Mutations in a minibinder against a Methylosinus RelE/ParE family toxin

The binder covered a largely hydrophobic surface, bordered by charged side chains and formed by helix, strand and loop segments of the target, a RelE/ParE family toxin from a Methylosinus type II toxin-antitoxin system. All structures and binding outcomes were predictions from modeled interfaces, not measurements.

Target sequence (possibly a single domain): MVSPRNRHNEARCADRAPQQENRPLNVPVLWQDQAIADLDRILDYIERESPQGALTMARAIREGADVLLSEYSKIGRRGRVAGTRELVITRTPFVLVYRLRRSPQRVEILRLLHGAQKWPSEKKRR

Starting binder, 66 residues: DLEEFFEELPPEIQREIKRKLKKKSPKALEILEKVLKGEKPKSEEEQQNLGEAVGLMIYYKIKQNQ

The predicted pose of the binder on its target:
Amino acid sequence: MVSPRNRHNEARCADRAPQQENRPLNVPVLWQDQAIADLDRILDYIERESPQGALTMARAIREGADVLLSEYSKIGRRGRVAGTRELVITRTPFVLVYRLRRSPQRVEILRLLHGAQKWPSEKKRR
Amino acid sequence: DLEEFFEELPPEIQREIKRKLKKKSPKALEILEKVLKGEKPKSEEEQQNLGEAVGLMIYYKIKQNQ
């Protein structure tokens, strides 16, 4: 029988944030399937030359996006596709494409593009 | 949060980020320093200027972990 009901860190967190609530400070950041696939494709490309570099880059991109877009969702410029925003990772060829959603409020990461990639895709079969 | 993300970078990297922003994107440095003091961006334009600092922060996070 397991009932580890102890001190409630959750209750303390809730008490710590009774501030102004006009806007949530941290909205969820959700990576859509295509963005995950984009990340995997980029990692596969880099991994051939540096497997460890690919893993550390993936972690830095995920961590940075999750933390920073959660707090400041409008740091990306309005994107080429209506309704999207783009955050350039400076000094790299990478661009995060995302959108802001409501009901519930969230950031949805749509794509992670390498600078030479075409997006949105033109008419093609594959 | 952004302050923690920036503060976890080595101090020399923190200085390098500020130095590059001062030269290339002074408005990005201005808003970064306000946010580090606990202020919030007042407009969408200020948030977009902060985005240049964010891009550099992610770049250096990549390099630090290589």
């Amino acid at each position: 029988m397991v009932s580890p009901r102890n001190r409630h860190n959750e209750a303390r967190c809730a008490d710590r944030a009774p501030q102004q609530e006009n806007r949530p400070l941290n909205v969820p950041v959700l990576w859509q399937d295509q963005a995950i696939a984009d990340l995997d494709r980029i990692l596969d490309y880099i991994e051939r030359e540096s497997p460890q570099g690919a893993l550390t880059m993936a972690r830095a991109i995920r961590e940075g996006a999750d933390v920073l877009l959660s707090e400041y969702s409008k740091i990306g410029r309005r994107g080429r596709v209506a309704g999207t925003r783009e955050l350039v990772i400076t000094r790299t060829p990478f661009v995060l494409v995302y959108r802001l959603r409501r009901s519930p409020q969230r950031v949805e990461i749509l794509r992670l593009l390498h600078g030479a990639q075409k997006w949105p895709s033109e008419k093609k079969r594959r | 949060d952004l302050e923690e993300f920036f503060e976890e970078l080595p101090p020399e990297i923190q200085r390098e980020i500020k130095r590059k922003l001062k030269k290339k994107s002074p408005k990005a440095l201005e808003i970064l320093e306000k946010v580090l003091k606990g202020e919030k961006p007042k407009s969408e334009e200020e948030q977009q200027n902060l985005g240049e600092a964010v891009g550099l922060m992610i770049y250096y996070k990549i390099k630090q972990n290589q």

The binder's fourth helix supplied most of the starting contacts, with its first helix alongside. Each trial mutated the best binder so far, called the reference.

Trial 1. Leu2Met, Glu44Arg and Ile62Met, applied to the starting binder, yielded a tighter predicted binder, which became the reference. In helix 4, Met62 kept isoleucine's contacts with target Met57 and Ala60 and also reached Ile61, Thr92 and Phe94. Binder Met2 preserved the contacts of Leu2, while Gly55 gained a backbone hydrogen bond to target Thr90. Arg44 gave up salt bridges to target Arg78 and Arg85, and binder Gln47 lost its hydrogen bond to target Lys74. Methionine's longer reach may have outweighed these losses, although no mutation was tested alone.

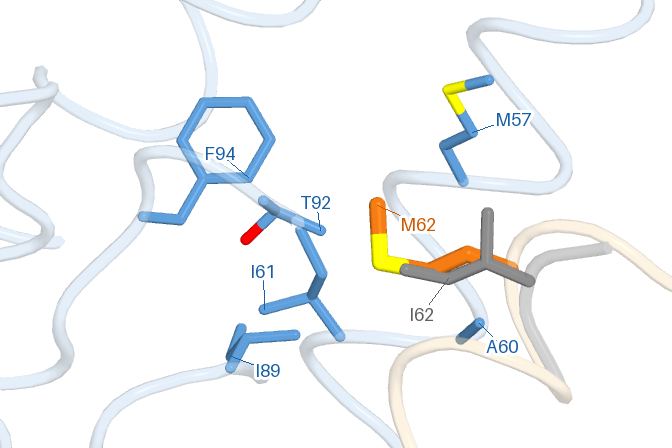
Ile62Met beside target Met57, Ala60, Ile61, Thr92 and Phe94, with the old side chain gray, the new one orange and target residues blue. Dashes in these pictures mark polar contacts in a single prediction; the discussion ignores those that don't recur across predictions.

Trial 2. According to the prediction, Lys40Gln with Leu50Tyr made the binder far worse at holding the target. No reliable pose emerged. Loop residue Lys40 had made no steady contact, whereas Leu50 in helix 4 had rested against target Tyr72 and Ile75. The larger, more polar tyrosine was therefore the likelier cause.

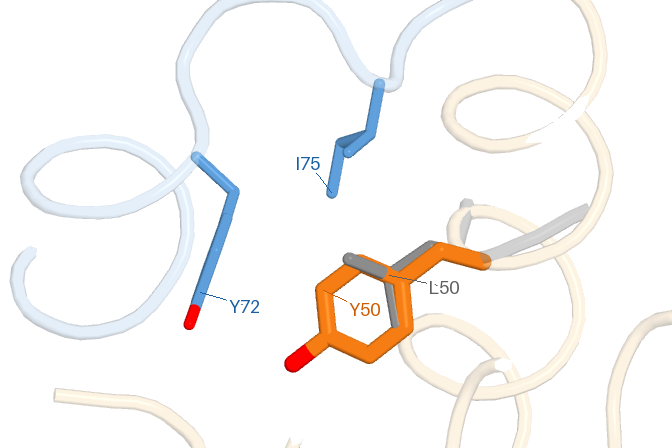
Leu50Tyr laid onto the earlier pose, beside target Tyr72 and Ile75.

Trial 3. With Gly55Lys, Leu56Phe and Tyr59Leu, the binder was expected to bind much more loosely. These helix 4 positions had engaged the target loop from Thr90 to Thr92. The modeled pose changed: Lys55 formed salt bridges with target Asp40 and Asp44, Leu59 lay against target Leu39 and Leu43, and Phe56 found no steady partner. Lysine may not have fitted where glycine had let the backbones meet.

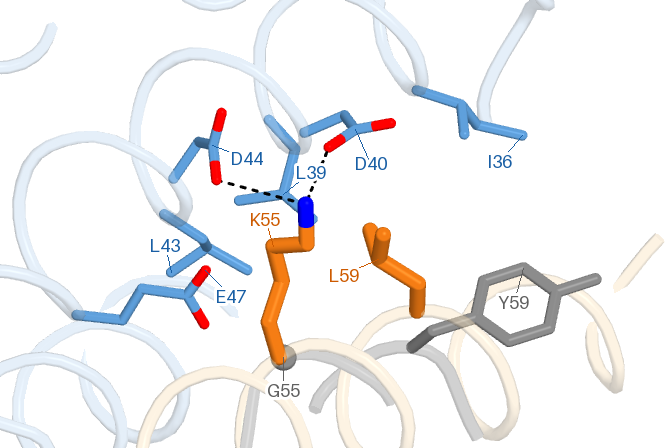
Gly55Lys and Tyr59Leu near target Leu39, Asp40, Leu43 and Asp44, with the old binder laid onto the new pose.

Trial 4. Relative to the reference, the Asp1Ser, Arg44Tyr and Ile58Glu variant probably bound far worse. The model could not place it with confidence. Binder Asp1 and Arg44 had been peripheral, but Ile58 had nestled against target Gly64, Leu68 and Ile89. Burying a carboxylate in that nonpolar patch was the most plausible penalty.

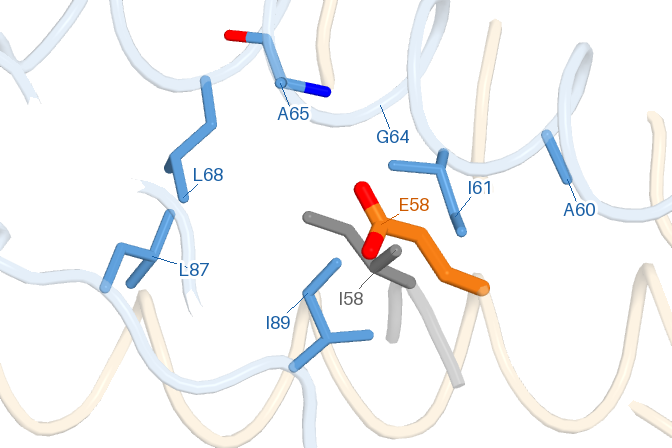
Ile58Glu among target Ile61, Gly64, Leu68 and Ile89.

Trial 5. Asp1Glu and Phe5Met yielded a much looser predicted binder. In helix 1, the Phe5 ring had covered target Glu63, Gly64, Val67 and Leu68, whereas methionine retained only Val67 and Leu68. Binder Met62 also lost target Phe94. Glu1 gained a backbone hydrogen bond to target Glu71, but this apparently could not replace a broad, flat ring lying on the target helix.

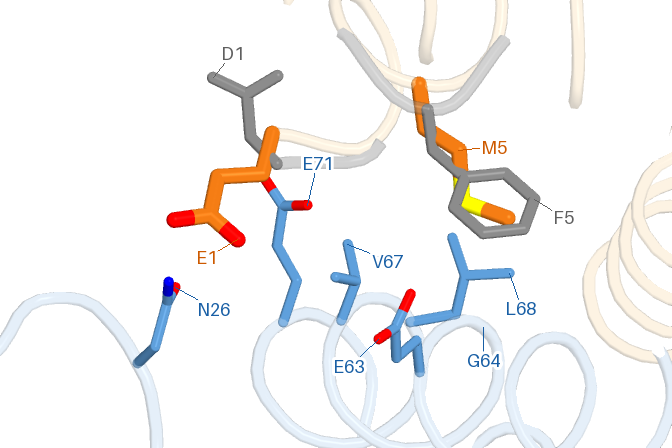
Phe5Met and Asp1Glu with target Glu63, Gly64, Val67, Leu68 and Glu71.

Trial 6. Asp1Met and Met62Ile were predicted to make the binder far worse at holding the target. Met1 added packing against target Val67 and Glu71, but the shorter, branched Ile62 no longer reached target Ile61, Thr92 or Phe94. This supported a role for Met62 in trial 1, though the second mutation prevented a clean test.

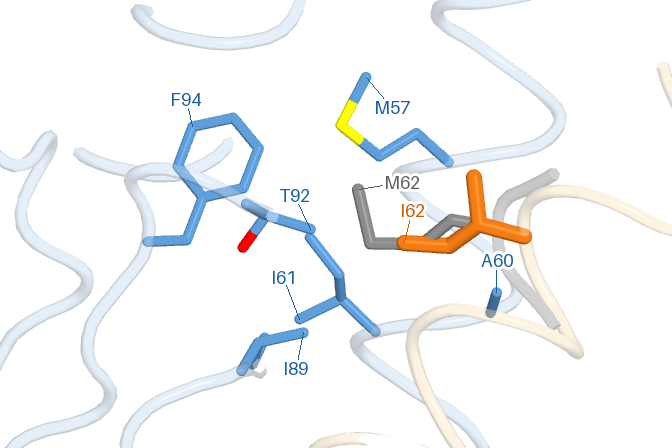
Met62Ile with target Met57, Ala60, Ile61, Thr92 and Phe94.

Trial 7. Once Asp1Ser and Gln47Tyr were introduced, the binder bound more tightly in the model, and both were carried forward. In helix 4, Gln47 had touched target Lys74, and tyrosine extended this contact to Ile75, plausibly covering more nonpolar surface. Ser1 only grazed the target, as aspartate had, but removed a negative charge near target Glu71. Either change may have helped.

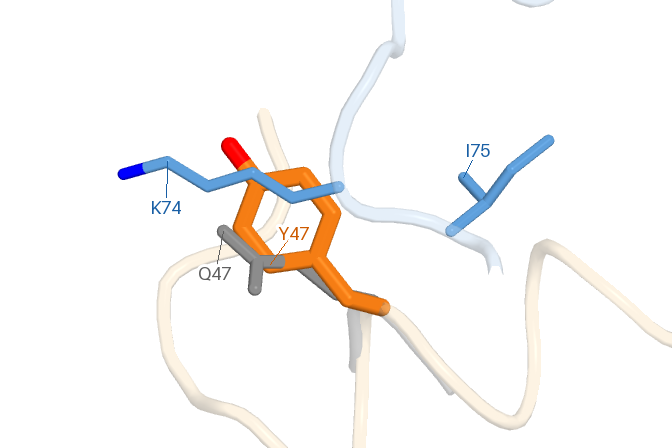
Gln47Tyr beside target Lys74 and Ile75.

Trial 8. Relative to the new reference, Glu39Leu with Leu50His probably bound far worse. No dependable pose was found. Loop residue Glu39 had only brushed target Tyr72, while Leu50 had packed against both Tyr72 and Ile75. Together with trial 2, this suggested that a ring with polar atoms was a poor substitute for leucine here.

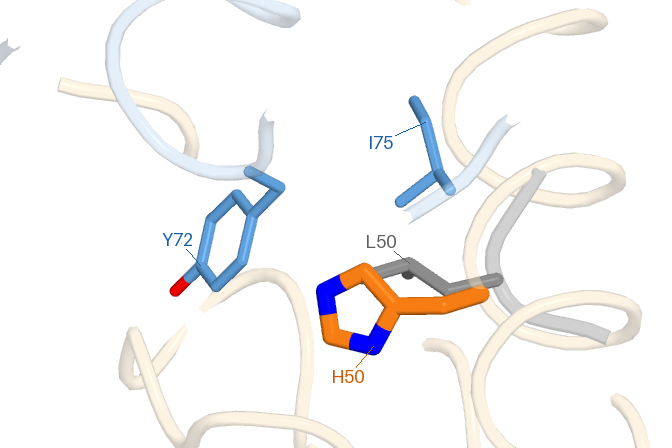
Leu50His laid onto the earlier pose, beside target Tyr72 and Ile75.

Trial 9. Arg44Phe, Ile58Val and Met62Glu, applied together, yielded a far looser predicted binder. Its position on the target was uncertain. Valine shortened the side chain facing target Leu68 and Ile89, and glutamate put a charge where methionine had met target Met57, Ile61 and Phe94. Both changes seemed more damaging than replacing the peripheral Arg44.

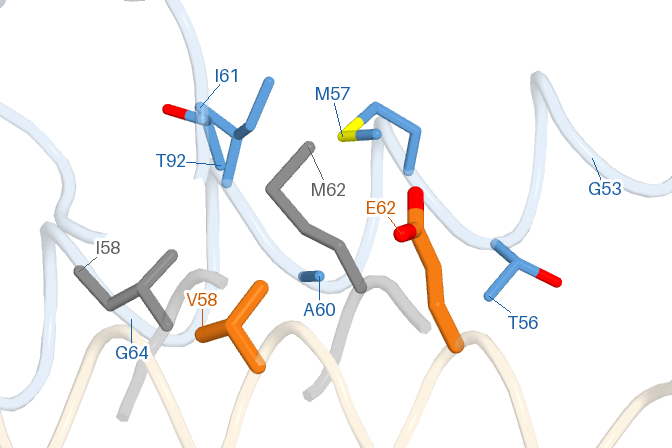
Met62Glu and Ile58Val with target Met57, Ala60, Ile61, Gly64 and Thr92.

Trial 10. According to the prediction, Lys20Glu with Val54Ala made the binder better at holding the target, and this variant became the reference. In helix 2, Lys20 had placed a positive charge near target Arg91, and glutamate turned that pairing into a salt bridge. Binder Tyr60 also gained a hydrogen bond to Arg91. In helix 4, Ala54 kept only marginal contact with target Leu68 and Ile75, where valine had packed. The charge reversal offered the clearer explanation, but its effect was not isolated.

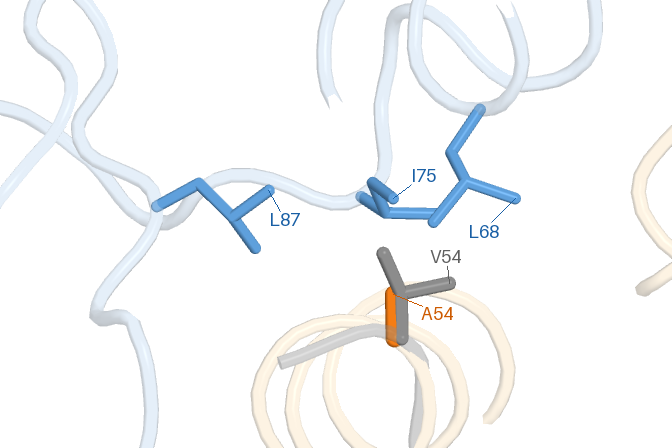
Val54Ala facing target Leu68, Ile75 and Leu87.

Trial 11. With Gly51Asp and Tyr59Ile, the binder was expected to bind much more loosely. The model gave no trustworthy pose. Binder Gly51 had sat just off target Ile75 and Leu87, an unpromising setting for a charged side chain. Isoleucine also removed the ring that had lain against target Arg91 and Thr92, so either mutation could have been responsible.

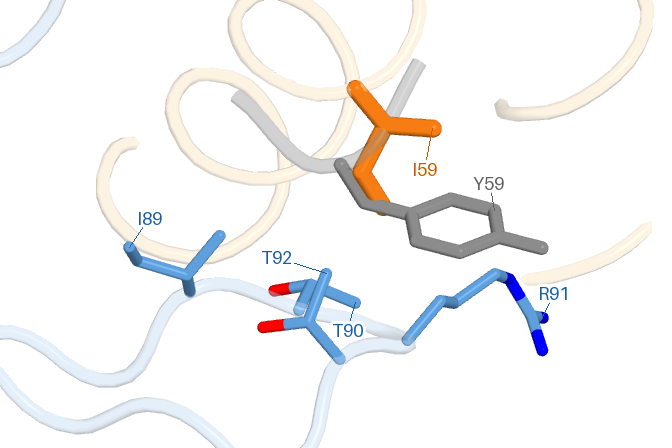
Tyr59Ile beside target Thr90, Arg91 and Thr92.

Trial 12. Compared with the reference, Glu39Met with Gly55His probably bound far worse. The complex could not be modeled reliably. Binder Glu39 had contributed little contact, whereas Gly55 had hydrogen-bonded to target Thr90, backbone to backbone. So close an approach presumably left no room for an imidazole ring.

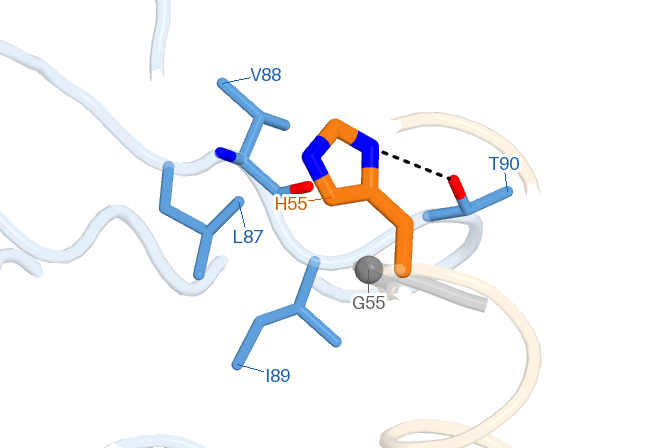
Gly55His against target Leu87, Val88, Ile89 and Thr90.

Trial 13. Phe5His and Asn65Gln yielded a much looser predicted binder. Of the target residues under Phe5, the smaller, more polar histidine kept only Val67. Near the binder's C-terminus, Gln65 still packed against and hydrogen-bonded to target Thr56. As in trial 5, reduced coverage at position 5 was the likelier cause.

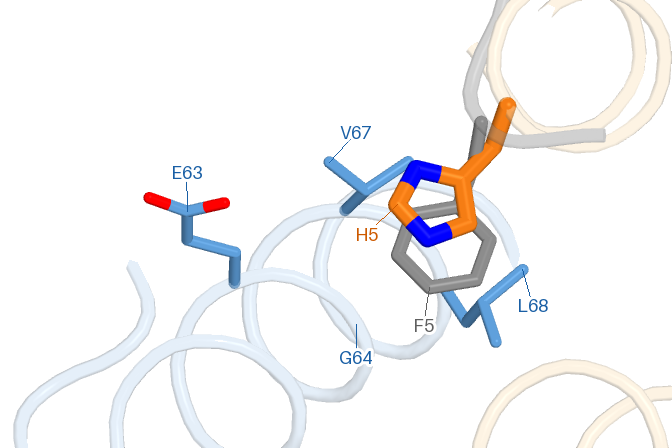
Phe5His over target Glu63, Gly64, Val67 and Leu68.

Trial 14. Gly51Leu and Leu56His were predicted to make the binder far worse at holding the target. No convincing pose remained. Leucine added bulk where glycine had approached target Ile75 and Leu87, and histidine replaced a nonpolar contact with target Thr90. Crowding and poorer packing were both possible.

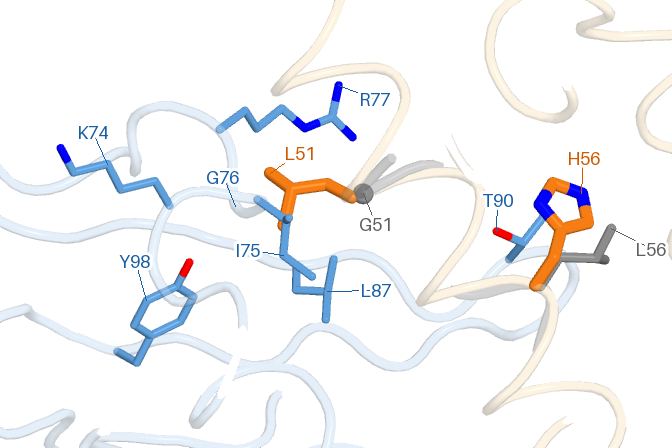
Gly51Leu and Leu56His laid onto the earlier pose, near target Ile75, Leu87 and Thr90.

Trial 15. Once Lys40Val and Gly55Tyr were introduced, the binder bound much more loosely in the model. Binder position 40 made no steady contact before or after. Tyr55 lost the backbone hydrogen bond to target Thr90 and, in a different pose, lay against target Ile61, Ile89 and Phe94. Like lysine and histidine, it appeared too large for the original arrangement.

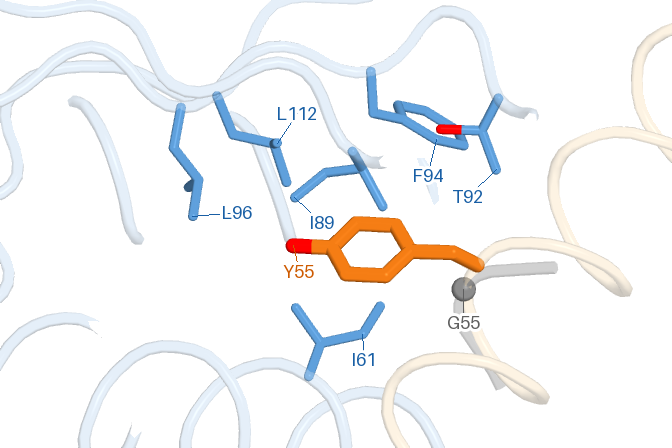
Gly55Tyr near target Ile61, Ile89 and Phe94, with the old binder laid onto the new pose.

Trial 16. Relative to the reference, Gly51Val with Ala54Trp probably bound far worse. Both side chains gained contacts: Val51 with target Ile75 and Leu87, and Trp54 with target Leu68, Leu87 and Ile89, plus a hydrogen bond to the Gly64 backbone. However, binder Phe5 lost target Leu68, and binder Val35 lost target Tyr72. The added bulk may have wedged helices 1 and 3 away from the surface.

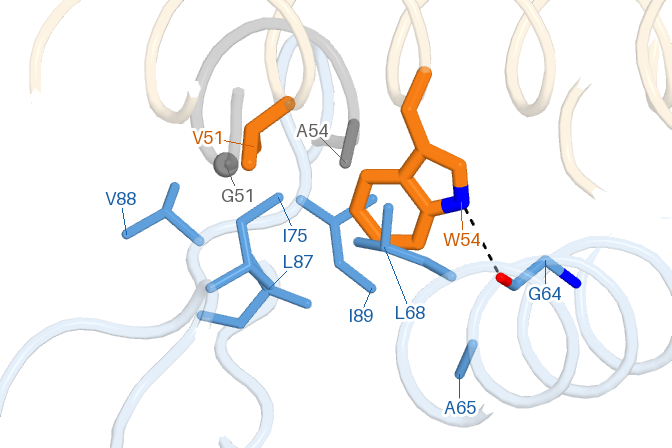
Ala54Trp and Gly51Val among target Gly64, Leu68, Ile75, Leu87 and Ile89.

Trial 17. Arg44Glu, Glu52Asp and Gly55Ser yielded a predicted binder about equivalent to the reference, which was kept. Glu44 restored a salt bridge with target Arg85, and Asp52 lost a faint contact with target Thr90. Ser55 hydrogen-bonded to the backbone of target Val88 and Thr90, although binder Leu56 lost its bond to Thr90. Gains and losses may have canceled, and serine seemed small enough to fit.

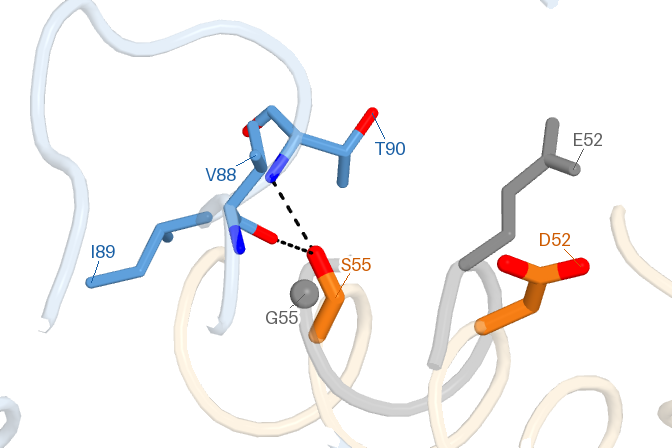
Gly55Ser and Glu52Asp beside target Val88, Ile89 and Thr90.

Trial 18. According to the prediction, Met2Lys, Val35Ser and Lys61Trp made the binder far worse at holding the target. The pose was unresolved. Binder Met2 and Val35 had both packed against target Tyr72, and Met2 against Leu68 as well, so charged and polar replacements probably weakened this patch. Tryptophan also added bulk where Lys61 had touched target Ala60.

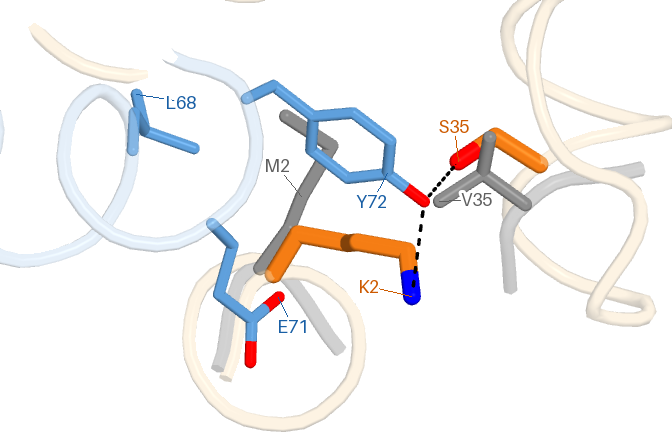
Met2Lys and Val35Ser with target Leu68, Glu71 and Tyr72.

The best design was the trial 10 variant, carrying Asp1Ser, Leu2Met, Lys20Glu, Glu44Arg, Gln47Tyr, Val54Ala and Ile62Met. Its interface was modeled with confidence, and it was predicted to bind far better than the starting binder.

Final binder: SMEEFFEELPPEIQREIKRELKKKSPKALEILEKVLKGEKPKSREEYQNLGEAAGLMIYYKMKQNQ

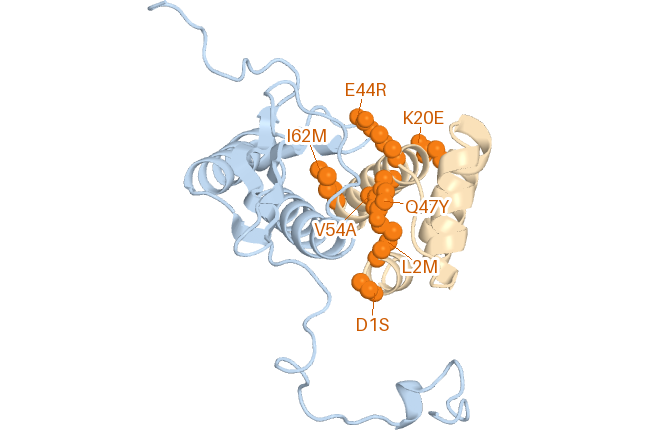
The final complex, with the target pale blue, the binder pale orange and side chains that differ from the start as orange spheres.

Overall, the predictions favored nonpolar coverage of the target helix and its neighboring loop: binder Phe5 and Ile58 over target Gly64 and Leu68, binder Met2, Val35 and Leu50 around target Tyr72, and binder Tyr47 on target Lys74 and Ile75. They favored a long, flexible hydrophobic residue at binder position 62, reaching target Ile61 and Phe94. At the target's Thr90–Thr92 loop, they favored retaining binder Leu56 and Tyr59 and offering Arg91 an acidic partner, Glu20. Either charge was tolerated at position 44.

The close-fitting face of helix 4 appeared to need small residues: glycine at 51, alanine or valine at 54, and glycine or serine at 55. The predictions disfavored bulk at those positions, charge at 58 or 62, polar rings at 50 and loss of the phenyl ring at 5. Because mutations were always tested in combination, these position-by-position preferences remained inferences.